# Mutations in a nanobody designed against NADH-quinone oxidoreductase subunit C

The target was bacterial NADH-quinone oxidoreductase subunit C.

Target sequence: MTLEEIHQKLLTKFPQAVQGIEETVPEKSLKINPEHIISVIRFMKEEMQFETLGDLCGLDYPALPASCVAYHMQSYAHKMVVRLKCYLPRDGASIESVTALFKAANWLEREAFDMFGIRFNGHPELRRILCPEDWVGHPLRKDYQTPDYYNGMPVPLYFDNSNESPAGNAKT

Starting nanobody, numbered sequentially along the chain: EVQLVESGGGLVQAGGSLRLSCAASGSISGFISVGWYRQAPGKQRVVVASISRYGSTYYSNSVKGRFTISRDNAKNTVYLQMNSLKPEDTAVYYCWLFDLGGEYYWGQGTQVTVSS

Backbone model:
């Protein structure tokens, strides 16, 4: 099963939730409307044999501005990992928790909250774990340690994300 | 499908002001963010200013304090007020919208030329 086949199956099932493939290095991602993330992930887990959440992490794009949650969905049957990305407003980043579907999400969502300030609605114990509660700021957001010397903030075709190439140009 | 049309560009003397407008064919209130980028001849596109759905703004260091982004959701329009213009601000300016699906929409651009 290929990523393009997975994309097409998800698009058929969720035509309003699934967007294009994001062409990034080292891995491609499926862009998912965050309002439908639970439905998409449930379907992948229950109907497509993606039964393991390998990773969940936050991403920060100050110049958009946006935050993002990336999910690594693993399938042993298909011998593959699919990366899902949900973009969120940076100054109010919230998304439904997937802890009801994956126990591993409990700690991973707390880490993303602690480091990026992304809130996970319905998480049973969302509080800081790596920084004290009185710690100012979220240390993995780019503006937390970004030098003022930066002259080229990310453009729509260019993202300054340490683990990604610039996202593909959106169609005009 | 959202179409964007920029206007308000032109020739202006250094130290002058321009106000760019970006009219959208549909609602802009549901987008994650809206913004402006520019491209000078032979250079990469760079973000100039952006504003989130909830009002937080971003400005590049080269324009901070001189440019102000705003939007009018009722008119589906994004504005860029450019004051104290410099020859380095000469570029084609594009507005963009960024949606919940992680997609960009942008227009054809408007030329801004700042003479010394």
């Amino acid at each position: 099963m290929t990523l393009e086949e997975i994309h097409q199956k998800l698009l058929t099932k969720f035509p309003q939730a699934v967007q294009g493939i994001e062409e990034t290095v080292p891995e491609k991602s499926l862009k998912i409307n965050p309002e439908h993330i639970i439905s998409v992930i449930r379907f992948m887990k229950e109907e497509m044999q993606f039964e393991t959440l390998g990773d969940l992490c936050g991403l920060d794009y100050p110049a958009l501005p946006a935050s993002c949650v990336a999910y690594h969905m693993q399938s042993y049957a298909h011998k593959m990992v699919v990366r899902l990305k949900c973009y969120l407003p940076r100054d109010g980043a919230s998304i439904e928790s997937v802890t009801a579907l994956f126990k591993a999400a409990n700690w991973l969502e707390r880490e993303a909250f602690d480091m990026f300030g992304i809130r996970f609605n319905g998480h049973p114990e969302l509080r800081r774990i790596l920084c004290p509660e009185d710690w100012v700021g979220h240390p993995l957001r780019k503006d937390y340690q970004t030098p003022d010397y930066y002259n080229g903030m990310p453009v729509p075709l260019y993202f300054d994300n340490s683990n990604e190439s610039p996202a593909g140009n959106a169609k005009t | 499908e959202v179409q964007l049309v920029e206007s308000g560009g032109g020739l202006v003397q250094a130290g002058g002001s321009l106000r760019l407008s970006c009219a959208a064919s549909g609602s802009i209130s549901g987008f994650i963010s809206v913004g402006w980028y520019r491209q000078a001849p032979g250079k990469q596109r760079v973000v100039v200013a952006s504003i989130s759905r909830y009002g937080s703004t971003y400005y590049s260091n080269s324009v901070k304090g001189r440019f102000t982004i705003s939007r009018d959701n009722a008119k589906n329009t994004v504005y860029l007020q450019m004051n104290s213009l410099k020859p380095e601000d000469t570029a084609v300016y594009y507005c963009w919208l960024f949606d919940l699906g992680g997609e960009y929409y942008w227009g054809q651009g408007t030329q801004v030329t700042v003479s010394s």

All structures and outcomes reported here were computed by a structural model and, however plausible, have not been checked by experiment.

## Trial 1

The paired mutations p.Ile51Ser and p.Arg53Val, both in CDR2, made predicted binding much stronger. Arg53 had made no lasting contact, whereas Val53 rested against target Pro89, a plausible match of compact nonpolar surfaces. Position 51 only grazed target Pro65 as either residue. The binder also repositioned, and its Trp106 left target Ala170, so the gain could not be assigned to one mutation. Both entered the working design.

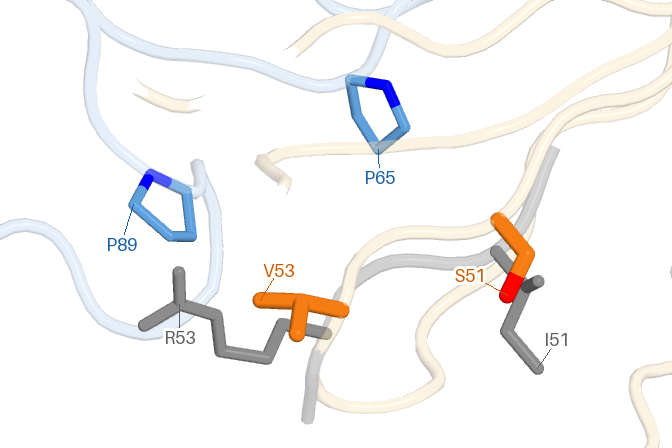
Mutations p.Ile51Ser and p.Arg53Val near target Pro65 and Pro89, with old side chains in gray, new ones in orange and target residues in blue. In every panel, a dashed line is a polar contact in that particular model; only those that persist from model to model count as bonds in the text.

## Trial 2

In CDR3, p.Tyr104Glu was computed to be favorable. Tyr104 had lain against target Leu64, while the glutamate found no consistent partner. The binder settled differently, and its Tyr58 gained contact with target Pro62. The benefit may therefore have come from this adjustment rather than from any interaction of Glu104 itself. The mutation was kept.

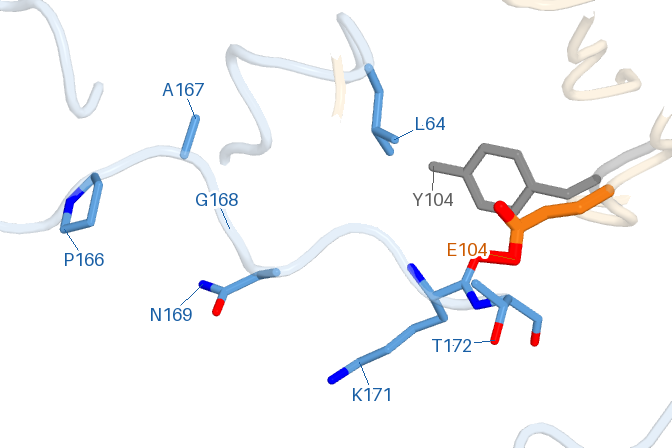
Mutation p.Tyr104Glu, with target Leu64 and residues between Pro166 and Thr172.

## Trial 3

Combining p.Leu100Ile and p.Gly101Asp in CDR3 gave a far poorer predicted binder. Leu100 had contacted target Asn33, Pro34 and Glu35, and Gly101 had skimmed target Gln19, Lys31 and Asn33. The variant could not be placed reliably on the target. Branching near the backbone at 100 or loss of the flexible glycine might have disturbed the loop. Neither mutation was retained.

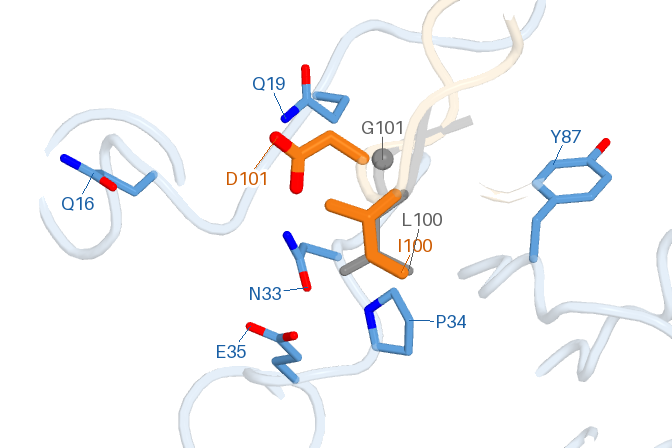
Mutations p.Leu100Ile and p.Gly101Asp overlaid on the earlier pose, near target Gln19, Asn33, Pro34 and Glu35.

## Trial 4

With p.Leu100Tyr, the binder scored above the working design. The tyrosine preserved leucine's contact with target Pro34, gave up Asn33 and Glu35, and reached Pro89. Aromatic rings often stack well against proline, so bridging these prolines probably outweighed the lost contacts with polar residues. Tyr100 was carried forward.

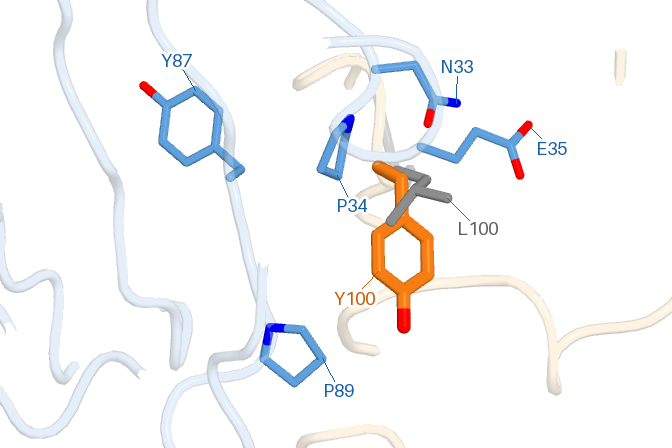
Mutation p.Leu100Tyr among target Asn33, Pro34, Glu35, Tyr87 and Pro89.

## Trial 5

The CDR2 mutation p.Tyr58Ser was expected to hurt binding severely. Tyr58 had covered Pro62 and Ala63 in a target loop, whereas the short serine maintained no contact. Binder Ser52 also lost its contact with target Pro65, suggesting that the ring helped to seat neighboring parts of CDR2. Tyr58 stayed.

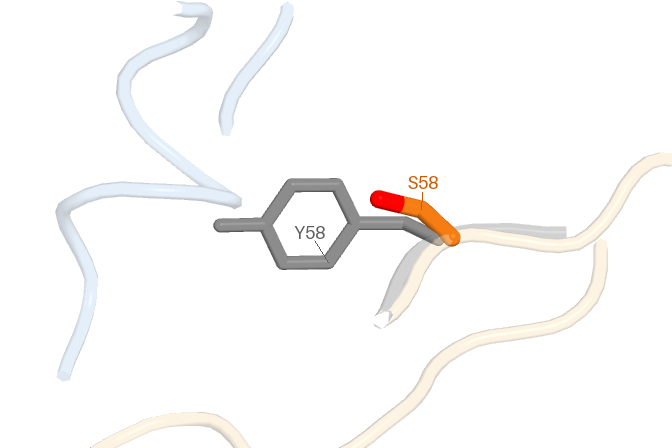
Mutation p.Tyr58Ser, with the old binder overlaid on the new pose and no target residue near enough to draw.

## Trial 6

Predicted binding was much weaker with p.Ser33Tyr in CDR1 and p.Ser50Ile in CDR2. Ser33 had hydrogen-bonded to the backbone of target Leu64, and Ser50 to that of Ala63 and Leu64. No dependable complex emerged for the variant. Larger side chains may have crowded this close approach to the target's main chain, although their effects were not separated here. The pair was discarded.

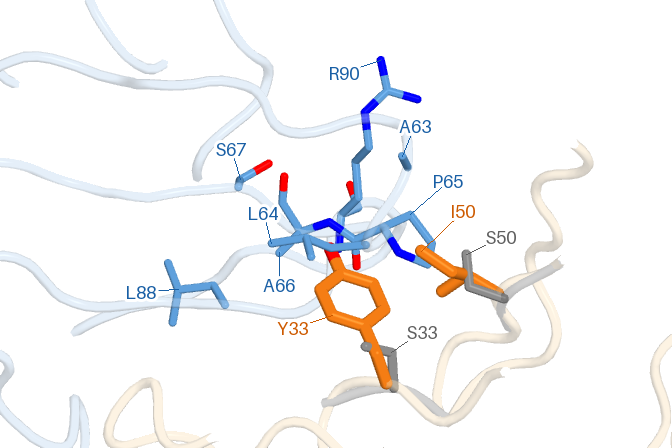
Mutations p.Ser33Tyr and p.Ser50Ile superimposed on the earlier pose, beside target Ala63 to Ser67, Leu88 and Arg90.

## Trial 7

A variant carrying p.Ser52Leu in CDR2 and p.Trp96Met in CDR3 scored far below the working design. Ser52 had touched target Pro65 and hydrogen-bonded to Asp91, while Trp96 had leaned on target Leu64. The variant's binding mode was uncertain. Leucine lacks the hydroxyl for that bond, and methionine lacks tryptophan's broad, rigid face, so either could have been responsible. Both were dropped.

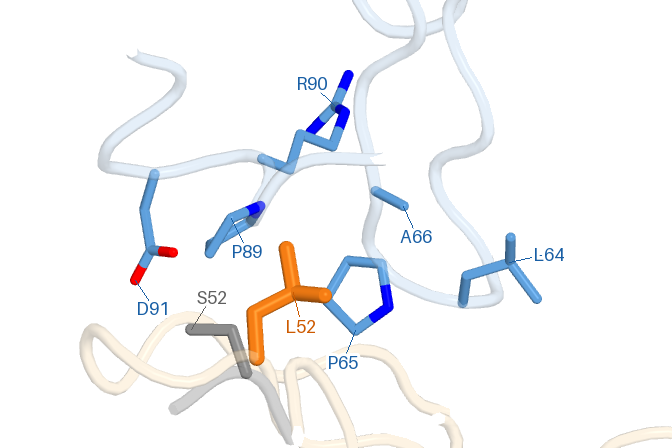
Mutation p.Ser52Leu overlaid on the earlier pose, near target Pro65, Pro89 and Asp91.

## Trial 8

The mutation p.Tyr58Arg was computed to be strongly unfavorable. Arginine hydrogen-bonded to the backbone of target Pro62 and touched Pro65, replacing tyrosine's packing against Pro62 and Ala63. A flexible, charged side chain was apparently a poor substitute for a flat ring on this nonpolar patch, even with a new hydrogen bond. The working design was unchanged.

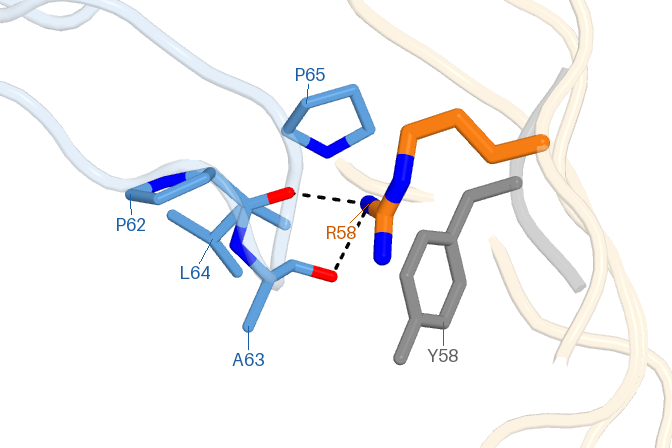
Mutation p.Tyr58Arg alongside target Pro62, Ala63, Leu64 and Pro65.

## Trial 9

After p.Tyr58Phe, predicted binding was essentially unchanged. Phenylalanine covered target Pro62 and Ala63 just as tyrosine had. Together with the serine and arginine results, this suggested that the aromatic ring mattered and its hydroxyl was dispensable. The working design kept Tyr58.

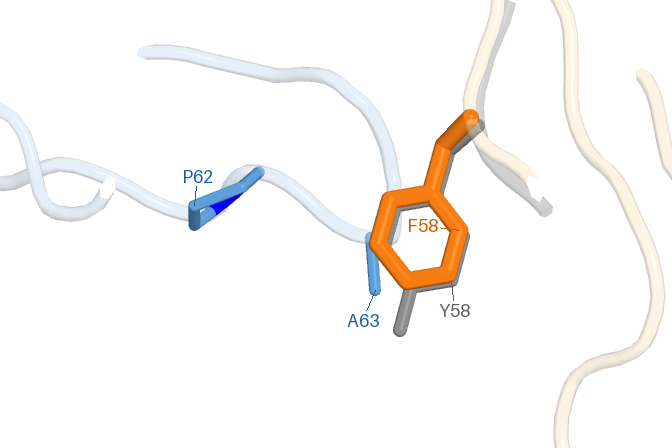
Mutation p.Tyr58Phe next to target Pro62 and Ala63.

## Trial 10

On its own, p.Gly101Asp produced a much poorer predicted binder. Gly101 had made only glancing contact with target Gln19, Lys31 and Asn33, yet the aspartate variant had no reliable placement. The site may lack room for a charged side chain, or the loop may need a backbone shape that glycine adopts more easily. This mutation could also have accounted for trial 3, leaving the effect of Ile100 unresolved. Gly101 was retained.

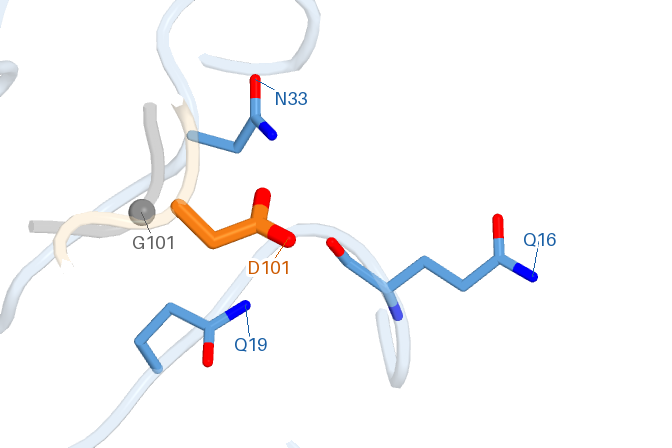
Mutation p.Gly101Asp superimposed on the earlier pose, near target Gln16, Gln19 and Asn33.

## Trial 11

Together, the CDR2 mutations p.Ser50Val and p.Tyr54Ser were expected to hurt considerably. Valine could not reproduce the hydroxyl bonds from Ser50 to the backbone of target Ala63 and Leu64. Serine offered little of the surface that Tyr54 had spread across target Pro89, Asp91 and Gly92. The modelled complex was too uncertain to show which loss mattered more, and neither mutation was adopted.

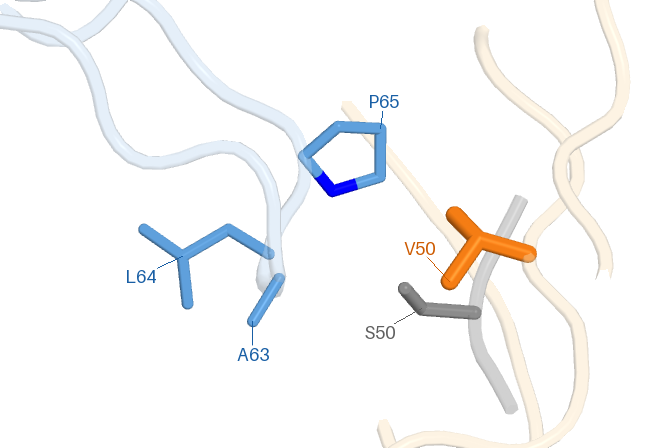
Mutation p.Ser50Val beside target Ala63, Leu64 and Pro65.

## Trial 12

Introduced alone, p.Ser33Tyr scored far below the working design. Ser33 had bonded to the backbone of target Leu64, whereas the tyrosine variant yielded no trustworthy arrangement. Although tyrosine also has a hydroxyl, it sits at the end of a bulky ring that probably did not fit. This mutation was thus enough to explain trial 6, whatever Ile50 contributed. Ser33 remained.

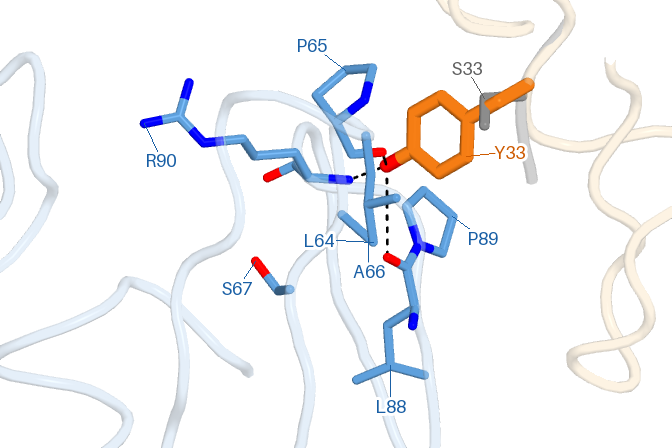
Mutation p.Ser33Tyr amid target Leu64 to Ser67 and Leu88 to Arg90.

## Trial 13

The combination of p.Tyr54Arg and p.Ser56Phe in CDR2 left predicted binding far weaker. Tyr54 had rested on target Pro89, Asp91 and Gly92, and Ser56 had hydrogen-bonded to Asp91 through both backbone and side chain. The model could not position the variant with confidence. Losing the ring at 54, the hydroxyl at 56 or both may have outweighed any attraction between arginine and Asp91. The pair was set aside.

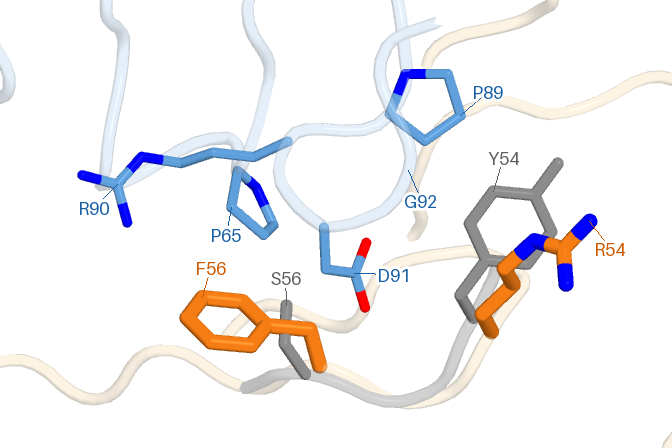
Mutations p.Tyr54Arg and p.Ser56Phe overlaid on the earlier pose, near target Pro65 and Pro89 to Gly92.

## Trial 14

At CDR2 position 53, p.Val53Tyr was computed to be highly unfavorable. Like valine, tyrosine contacted target Pro89, and binder Tyr100 additionally reached target Glu35. These contacts did not explain the decline, though a preference for a compact side chain would also fit the replacement of arginine in trial 1. Val53 was kept.

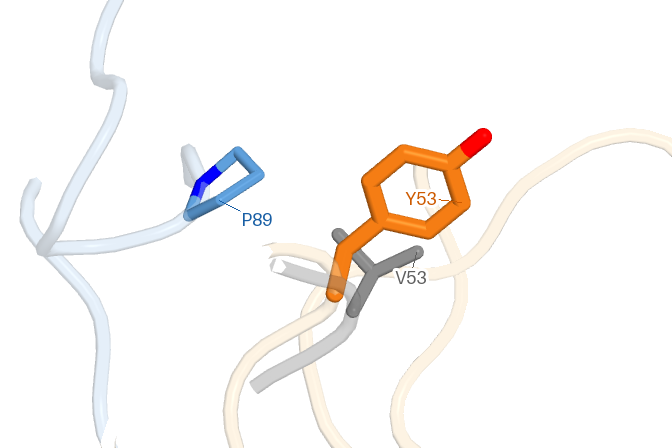
Mutation p.Val53Tyr next to target Pro89.

## Trial 15

With p.Ile32Val in CDR1 and p.Ser56Asn in CDR2, the nanobody became a much poorer predicted binder. Ile32 had nestled against target Tyr87, Leu88 and Pro89, and Ser56 had hydrogen-bonded to target Asp91. No convincing complex was obtained. The shorter valine might have loosened the packing, or the larger asparagine might have misaligned the bonds. Neither mutation was carried forward.

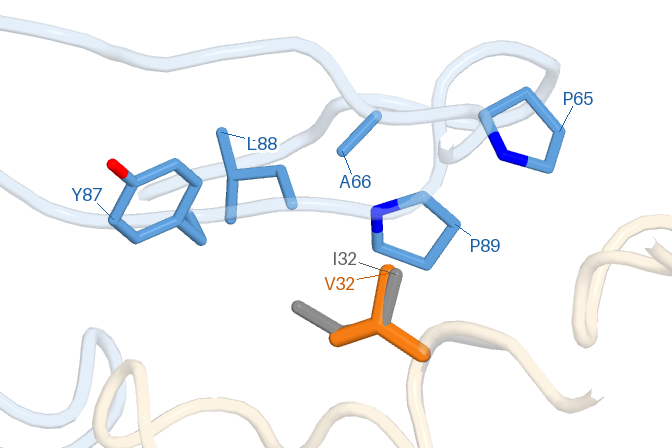
Mutation p.Ile32Val superimposed on the earlier pose, near target Ala66, Tyr87, Leu88 and Pro89.

## Final design and predicted preferences of the target

The best design was the one reached in trial 4, carrying p.Ile51Ser, p.Arg53Val, p.Leu100Tyr and p.Tyr104Glu. It scored far above the starting nanobody, and its interface was modelled with confidence.

Final sequence: EVQLVESGGGLVQAGGSLRLSCAASGSISGFISVGWYRQAPGKQRVVVASSSVYGSTYYSNSVKGRFTISRDNAKNTVYLQMNSLKPEDTAVYYCWLFDYGGEEYWGQGTQVTVSS

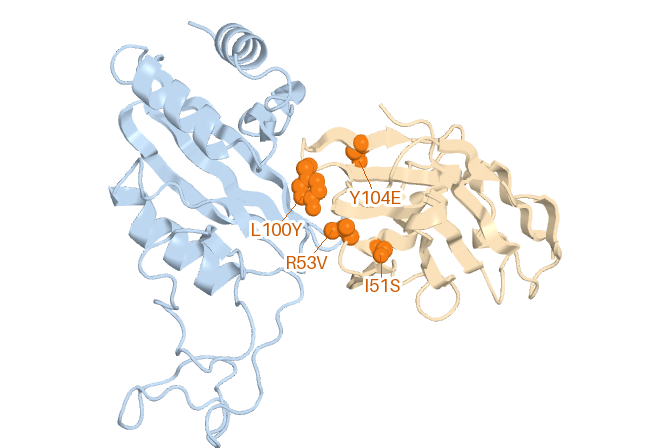
The final complex, with the target in pale blue, the binder in pale orange and side chains differing from the start as orange spheres.

The predictions favored nonpolar and aromatic side chains against the target's prolines. Binder Ile32, Val53, Tyr54 and Tyr100 surrounded target Pro89, with Tyr100 also reaching Pro34. Position 58 called for an aromatic ring, tyrosine or phenylalanine, over target Pro62 and Ala63. Binder Trp96 and Phe98 covered target Leu64, while Tyr104 was better replaced by glutamate.

Small hydroxyl side chains supplied much of the polar recognition: binder Ser33 and Ser50 bonded to the target backbone at Ala63 and Leu64, and Ser52 and Ser56 to target Asp91. Target Lys31 was held by the backbone of binder Gly102 and a salt bridge with Glu103, neither of which was varied.

Single mutations argued against tyrosine at binder positions 33 and 53, serine or arginine at 58, and aspartate at 101. Changes at 32, 50, 52, 54, 56 and 96 were unfavorable only as tested in pairs, so the case for preserving each was less direct. Overall, the predictions favored keeping the serines and Gly101 small, and covering the prolines with side chains sized to each site.